# Changes to a minibinder against an Aquificaceae glutaredoxin domain-containing protein

Target, a glutaredoxin domain-containing protein from Aquificaceae: MKFLLVTQEVCPRCDRAKKLLREVQREVPFEWEEVDMYEMLDTFTYLGIATTPVLLLEDEDEDYTEEHILFMGELPRKWRLKEIIESYIEKYAEPEREAV

Starting binder: QNRMERKLSKKSFERLRNFILKYLSAKGKGELGEIVVSKIRGKTIGQMRSIIKEEITDKQDLIDIFFVLNAQ

In silico complex, binder last:
């Protein structure tokens, strides 16, 4: 499971977010990638997002909705960020079980 | 319902216009600011997005202007 951290060049909140994600990644198995906001301009306009960073669940078809947004702005403390990430992993890792 | 088909209110457009003119003027790009504002007047958010992407080539300028647009 992979997340996207959408950032911009001069962004202290983004710098703190990267550090925090690396710390959480030591405890929770997930992948993440930093994406420059320039690559997400259309998505941000469509969703009305006016801040960075934004933590997204990656969509392979790039069909992003509000459900893909884990958090906007300053990421929460490590323990809370871990809970949010684990919640997303659980929700999207088990849809086939619920369908049966 | 589609945000891209919505037009800004008069007040929201004036906030965007004032930002674009001041922001680009401060970077020595005042003439570009006047062109962009002239082209986006009366347009939907989706049309403004397309016009701004076409006219503004600097990545950071695009990001900063888009944030103001998206906040409206």
């Amino acid at each position: 499971m992979k997340f996207l951290l959408v950032t911009q060049e001069v962004c202290p909140r983004c710098d703190r977010a990267k550090k925090l994600l690396r710390e959480v990644q030591r405890e929770v198995p997930f992948e993440w990638e930093e994406v420059d906001m320039y690559e997400m301009l259309d998505t941000f306009t469509y969703l009305g997002i006016a801040t960075t960073p934004v933590l997204l669940l990656e969509d392979e078809d790039e069909d992003y909705t509000e459900e893909h947004i884990l958090f906007m702005g300053e990421l929460p403390r490590k323990w809370r960020l871990k809970e949010i990430i684990e919640s997303y992993i659980e929700k999207y890792a088990e849809p086939e079980r619920e369908a049966v | 319902q589609n945000r891209m088909e919505r037009k800004l209110s008069k007040k929201s457009f004036e906030r965007l216009r004032n930002f674009i003119l001041k922001y680009l003027s401060a970077k020595g790009k005042g003439e570009l600011g006047e062109i962009v504002v002239s082209k986006i007047r009366g347009k939907t958010i989706g049309q403004m997005r397309s016009i701004i992407k076409e006219e503004i080539t600097d990545k950071q300028d695009l990001i900063d202007i888009f944030f103001v647009l998206n906040a409206q």

All structures and outcomes here were computational predictions, not laboratory measurements.

## Helix 4 and the N-terminal loop

Step 1 gave the binder arginine in place of Lys7, leucine in place of Ile52 and of Phe67, and glutamine in place of Ala71. Predicted affinity rose sharply, and this variant became the parent. On helix 4, Leu67 covered the same target residues as phenylalanine had, Met37, Ala50 and Thr51, while Gln71 rested on the target's Ala50, which alanine had only grazed. Positions 7 and 52 made no lasting contact. The smaller leucine may have fitted better, but no change was isolated.

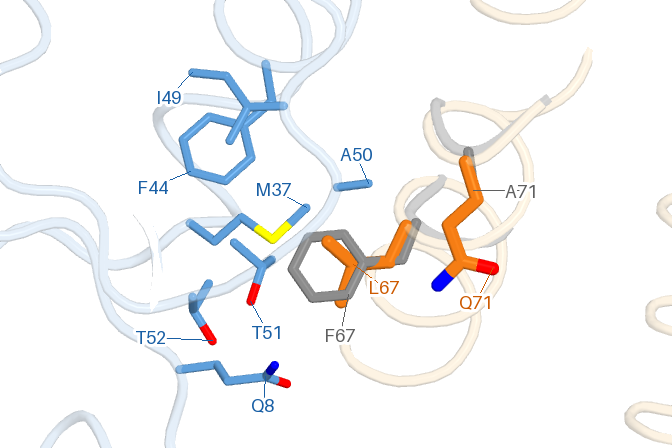
Leucine for Phe67 and glutamine for Ala71 near the target's Met37, Ala50 and Thr51, with old side chains gray, new ones orange and target residues blue. Dashes in these pictures mark polar contacts in a single prediction; a bond that most other predictions lack is treated as absent in the text.

In step 2, methionine in place of Lys59, asparagine in place of Phe66, histidine in place of Leu67 and serine in place of Asn70 left a much weaker predicted binder. The variant could not be placed reliably on the target. In the parent, Lys59 had paired with the target's Asp36, and Asn70 had hydrogen-bonded to its Thr45 and the backbone of Phe44 and Ile49. Removing these polar partners while making positions 66 and 67 less hydrophobic probably cost too much.

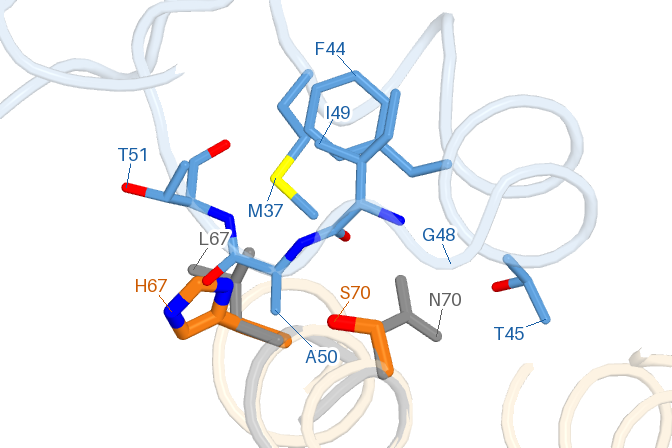
Serine for Asn70 and histidine for Leu67, overlaid on the parent's pose near the target's Met37, Thr45 and Ala50.

The step 3 variant, with arginine in place of Asn2, leucine in place of Met4 and histidine in place of Lys59, showed far poorer predicted binding. His59 hydrogen-bonded to the target's Tyr38 but lacked the salt bridge to Asp36, as might be expected of a shorter, mostly neutral side chain. In the N-terminal loop, Leu4 kept the target's Tyr46 but lost Thr45, and Arg2 found no regular partner.

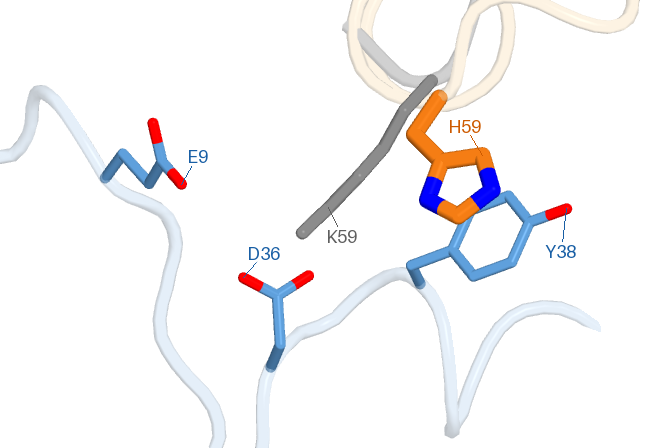
Histidine for Lys59 beside the target's Glu9, Asp36 and Tyr38.

## Around the target's Leu41 and Asp42

Step 4 put histidine in place of Arg49, leucine in place of Lys59, methionine in place of Phe66 and glutamate in place of Gln71. Modelled affinity fell steeply, and no dependable complex emerged. Arg49, on helix 3, and Lys59 had formed salt bridges with the target's Asp42 and Asp36. Trading away both charges and adding an acid plausibly suited this acidic surface poorly.

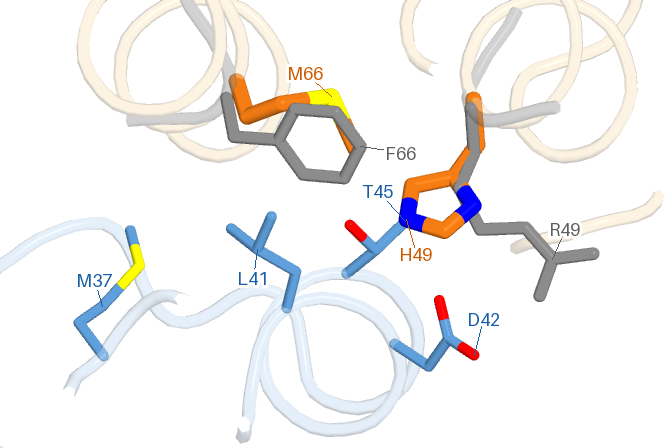
Histidine for Arg49 and methionine for Phe66 near the target's Leu41 and Asp42.

In step 5, isoleucine in place of both Arg3 and Arg49, glutamate in place of Gln60 and tyrosine in place of Phe66 made the binder much weaker in the prediction. Ile3 lay against the target's Tyr46, without arginine's hydrogen bond to the Thr45 backbone, and Ile49 hardly reached Asp42. Glu60 bonded to the backbone of the target's Glu9 but brought its negative charge close to Glu9 and Asp36, a likely repulsion. Tyr66 retained the contact with the target's Leu41.

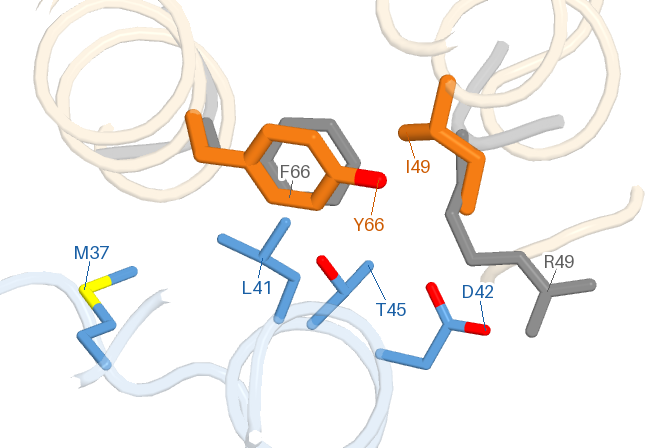
Tyrosine for Phe66 and isoleucine for Arg49 near the target's Leu41, Asp42 and Thr45.

Step 6, with phenylalanine in place of Leu62, asparagine in place of Asp64 and leucine in place of Phe66, showed much poorer computed binding. Phe62 touched the target's Tyr38 as well as Leu41, but Leu66 only skimmed Leu41, and Asn64 lost a faint contact with Gln8. The binder's Lys53 also lost its salt bridge to the target's Asp42. Moving the aromatic ring one helical turn may have unsettled the packing.

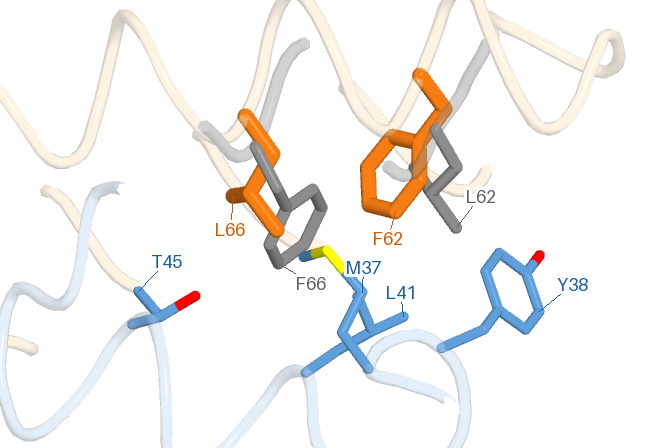
Phenylalanine for Leu62 and leucine for Phe66 near the target's Tyr38 and Leu41.

## Facing the target's Gln8, Met37 and Tyr38

Step 7 introduced glutamate in place of Arg3, glycine in place of Lys59, serine in place of Gln60 and leucine in place of Ile63. Predicted affinity dropped far below the parent's, with no trustworthy binding position. Gln60 had hydrogen-bonded to the target's Gln8, and Ile63 had covered Met37 and Tyr38. Shortening Gln60, removing lysine's charge and reversing arginine's could each have contributed, as could glycine's tendency to loosen a helix.

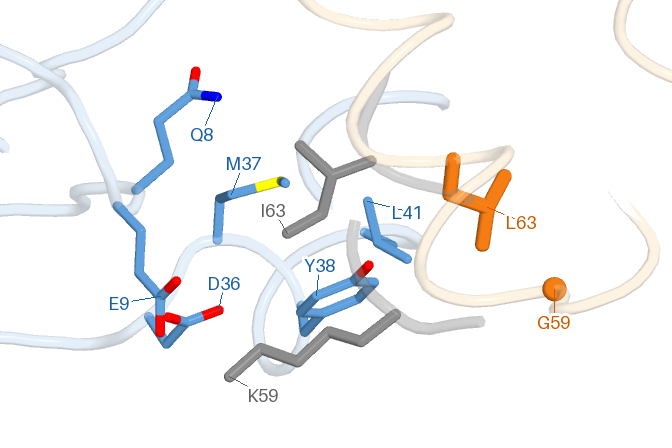
Leucine for Ile63 and glycine for Lys59, overlaid on the parent's pose near the target's Asp36, Met37 and Tyr38.

In step 8, tyrosine in place of Met4, leucine in place of Gln60 and phenylalanine in place of Leu67 left a far weaker binder in the model. Tyr4 added a hydrogen bond to the backbone of the target's Asp42, and Phe67 extended to Gln8, but Leu60 could not hydrogen-bond to Gln8. The binder's Asn70 lost its bond to the target's Phe44 backbone, and Gln71 came off Ala50. The restored ring may have displaced this end of helix 4.

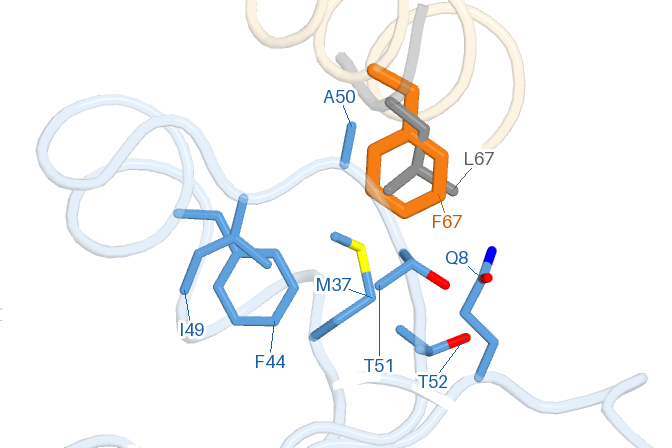
Phenylalanine for Leu67 among the target's Gln8, Met37, Ala50 and Thr51.

## Helix 3 and the adjoining face of helix 4

The step 9 variant, with serine in place of Asn2, asparagine in place of Ser12 and alanine in place of Arg49, showed far better predicted binding and became the parent. Ala49 gave up the salt bridge to the target's Asp42 and merely brushed Thr45. The binder's Lys53 kept its own bridge to Asp42 and now also lay against the target's Leu41. Position 2 remained marginal and position 12, on helix 1, had no stable contact. A small residue at 49 may have let helix 3 settle better, though the contacts did not fully explain the gain.

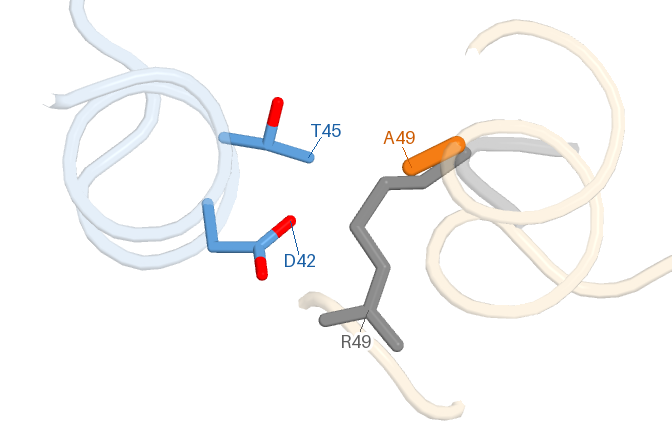
Alanine for Arg49 opposite the target's Asp42 and Thr45.

Step 10 put methionine in place of Lys59, glutamate in place of Gln60, alanine in place of Ile63 and histidine in place of Phe66. Computed affinity fell sharply, and the docking became uncertain. In this parent, Lys59 had bridged both Glu9 and Asp36 of the target. The changes reversed the net charge facing those acids and thinned the hydrophobic cover over its Met37 and Leu41, both plausible causes.

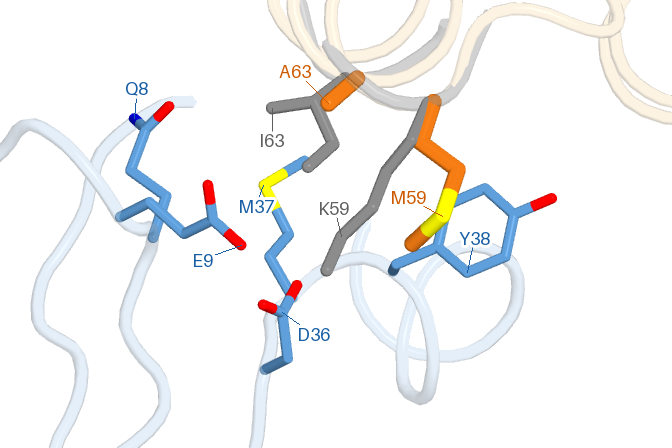
Methionine for Lys59 and alanine for Ile63, overlaid on the parent's pose near the target's Glu9, Asp36 and Met37.

In step 11, arginine in place of Lys59, tyrosine in place of Phe66, methionine in place of Leu67 and serine in place of Asn70 gave a much weaker predicted binder. Arg59 stayed on the target's Tyr38 but formed neither salt bridge, so positive charge alone seemed insufficient. Tyr66 gained a hydrogen bond to the target's Asp42, while Met67 lost Thr51. Ser70 bonded to the target's Thr45 but, probably being too short, missed the Phe44 and Ile49 backbone.

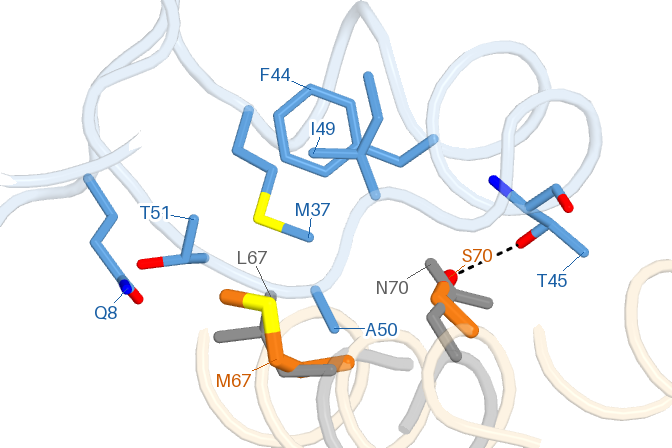
Serine for Asn70 and methionine for Leu67 near the target's Phe44, Thr45, Ile49 and Thr51.

## Along the target's Gly48–Thr51 loop

Step 12, with asparagine in place of Ser2, lysine in place of both Arg7 and Glu31, and alanine in place of Gln71, showed essentially unchanged predicted binding, and the parent was kept. Ala71 loosened the contact with the target's Ala50, Asn2 grazed Tyr46 as serine had, and positions 7 and 31 had no steady partners. Since positions 2, 7 and 71 had reverted without evident cost, the earlier gains more likely arose at 52 or 67, and at 12 or 49.

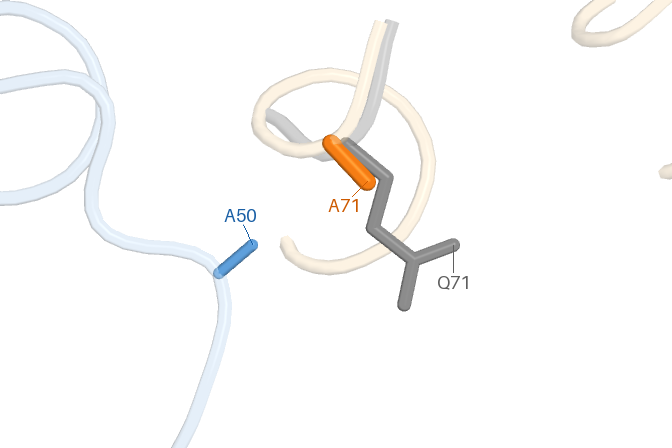
Alanine for Gln71 beside the target's Ala50.

Step 13 placed tryptophan at both Lys53 and Asn70, and tyrosine in place of Lys59. Predicted affinity fell heavily, and the model found no convincing arrangement. The rings could not replace the lysines' salt bridges to the target's Asp42, Glu9 and Asp36, and tryptophan was probably too bulky for the site where Asn70 had bonded to the target's backbone.

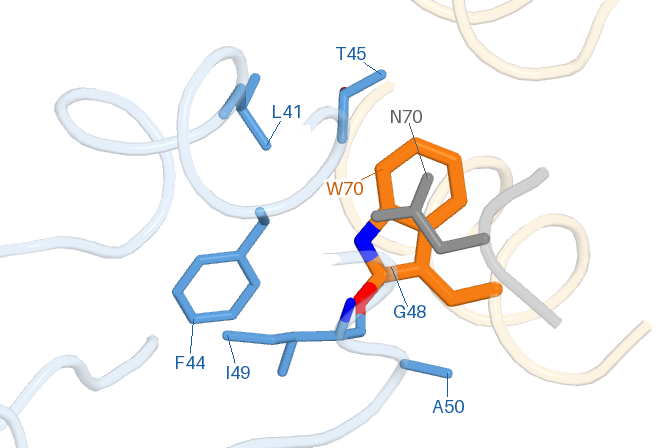
Tryptophan for Asn70 near the target's Phe44, Thr45 and Ile49.

In step 14, phenylalanine in place of Ile63, methionine in place of Leu67 and arginine in place of Gln71 left the binder much weaker by prediction. Phe63 spread beyond the target's Met37 and Tyr38 to Gln8 and Leu41, Met67 kept leucine's partners, and Arg71 hydrogen-bonded to the Ala50 backbone. These additions did not explain the decline. As in step 8, however, Asn70 lost its bond to the target's Phe44, hinting that extra bulk had shifted the helix.

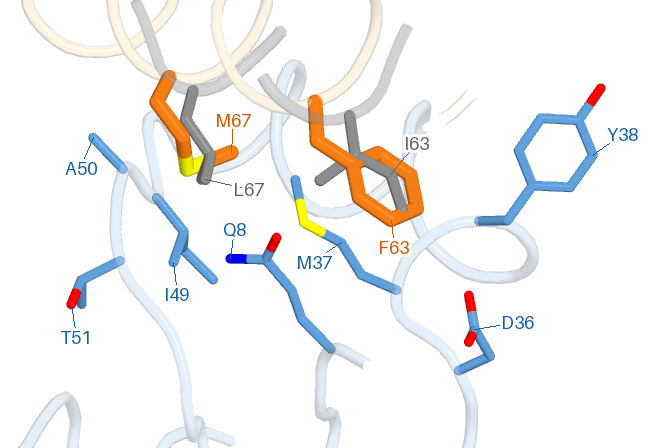
Methionine for Leu67 and phenylalanine for Ile63 near the target's Met37, Tyr38 and Ala50.

## The hydrophobic contacts and their neighbors

The step 15 variant carried tryptophan in place of Ser2, asparagine in place of Arg3, and leucine in place of both Ile63 and Phe66, and showed far poorer modelled binding. Its position on the target was unresolved. Asparagine may have lacked the reach of Arg3 to the target's Thr45 and Gly48, while the leucines, although hydrophobic, reshaped the surface that had met Met37, Tyr38 and Leu41.

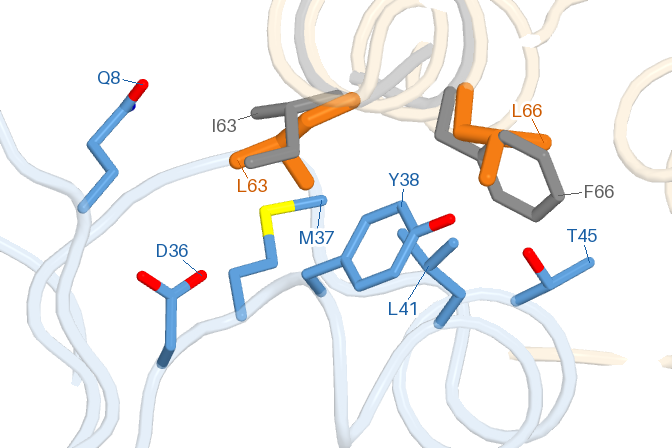
Leucine for Ile63 and Phe66, overlaid on the parent's pose near the target's Met37, Tyr38 and Leu41.

Step 16 introduced leucine in place of Arg3, methionine in place of Leu67 and proline in place of Leu69. Expected affinity dropped steeply, with no credible complex. Leu69 had scarcely touched the target's Thr45, but proline lacks a backbone NH and could have distorted helix 4 just before Asn70. Leucine's side chain also could not reproduce a hydrogen bond from arginine's.

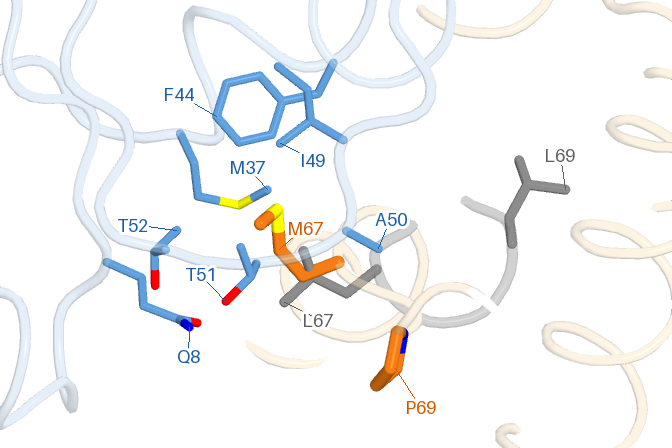
Methionine for Leu67 and proline for Leu69 near the target's Met37, Phe44 and Ala50.

In step 17, serine in place of Ala49, valine in place of Lys53, glutamine in place of Ile63 and isoleucine in place of Leu69 left a far weaker predicted binder that could not be docked with confidence. Positions 49 and 69 had been peripheral. The likelier costs were removing the charge paired with the target's Asp42 and offering a polar amide to its Met37 and Tyr38.

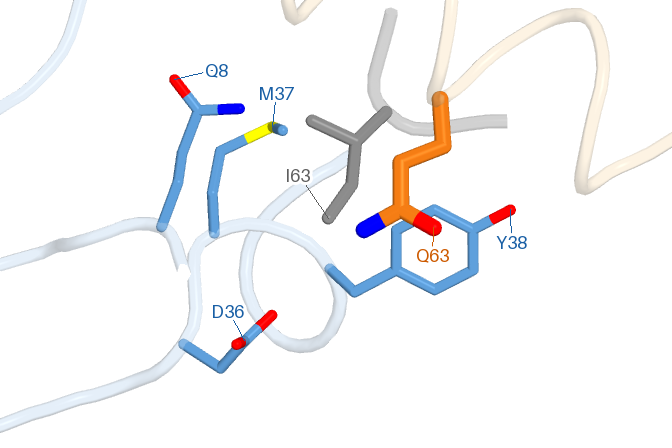
Glutamine for Ile63 near the target's Met37 and Tyr38.

Step 18, with isoleucine in place of Lys59, valine in place of Phe66, methionine in place of Leu67 and alanine in place of Gln71, showed much poorer predicted binding. Ile59 and Val66 still met the target's Tyr38 and Leu41, and Met67 added Phe44, while Ala71 eased off Ala50. The salt bridges from position 59 vanished, along with Gln60's bond to the target's Gln8 and Lys53's contact with Leu41. Hydrophobic contact apparently could not make up for these losses.

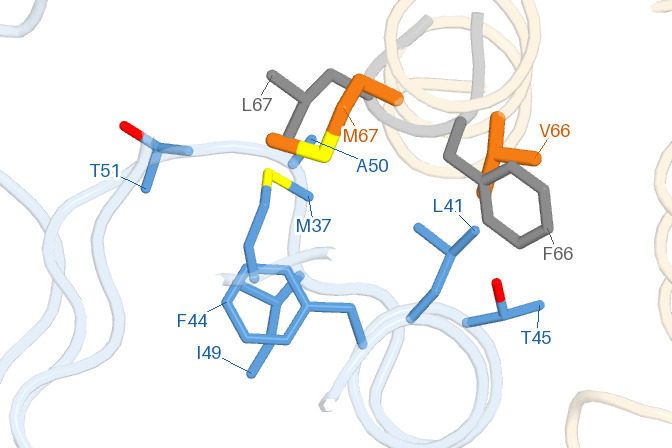
Methionine for Leu67 and valine for Phe66 near the target's Met37, Leu41 and Phe44.

## What the predictions favored

The best design was the step 9 variant, which carried forward the changes from step 1 and was predicted to bind far better than the starting binder.

Final binder: QSRMERRLSKKNFERLRNFILKYLSAKGKGELGEIVVSKIRGKTIGQMASILKEEITDKQDLIDIFLVLNQQ

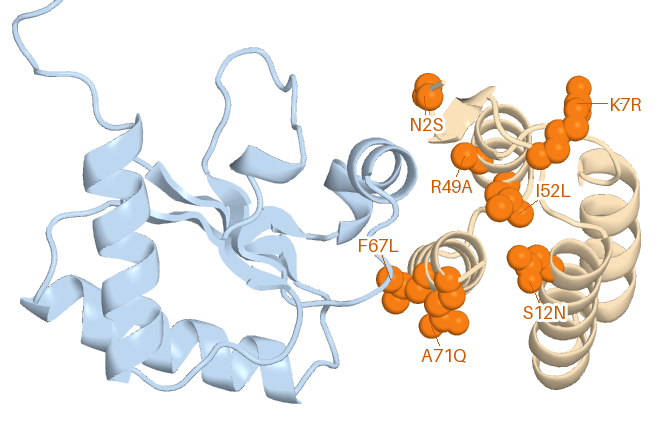
The final complex, with the target pale blue, the binder pale orange and side chains that differ from the start as orange spheres.

Because changes always came in groups, each preference remained an inference. The predictions favored a closely fitted hydrophobic face on binder helix 4: Leu62 and Phe66 on the target's Leu41, Ile63 on Met37 and Tyr38, and Leu67 on Met37, Ala50 and Thr51.

Around that face, they favored Lys59 against the target's Glu9 and Asp36, and Lys53 against Asp42, with a small alanine nearby at binder position 49. Neutral amides suited the hydrogen-bonding sites, with Gln60 reaching the target's Gln8, and Asn70 reaching Thr45 and the Phe44 and Ile49 backbone. The binder's Arg3 and Met4 held its N-terminal loop against the target's Thr45, Tyr46 and Gly48, while positions 2, 7, 31 and 71 appeared more tolerant.

The predictions weighed against replacing either interface lysine, placing an acid at binder position 60, putting proline in helix 4, and making the hydrophobic face bulkier, smaller or more polar, even when that added new contacts.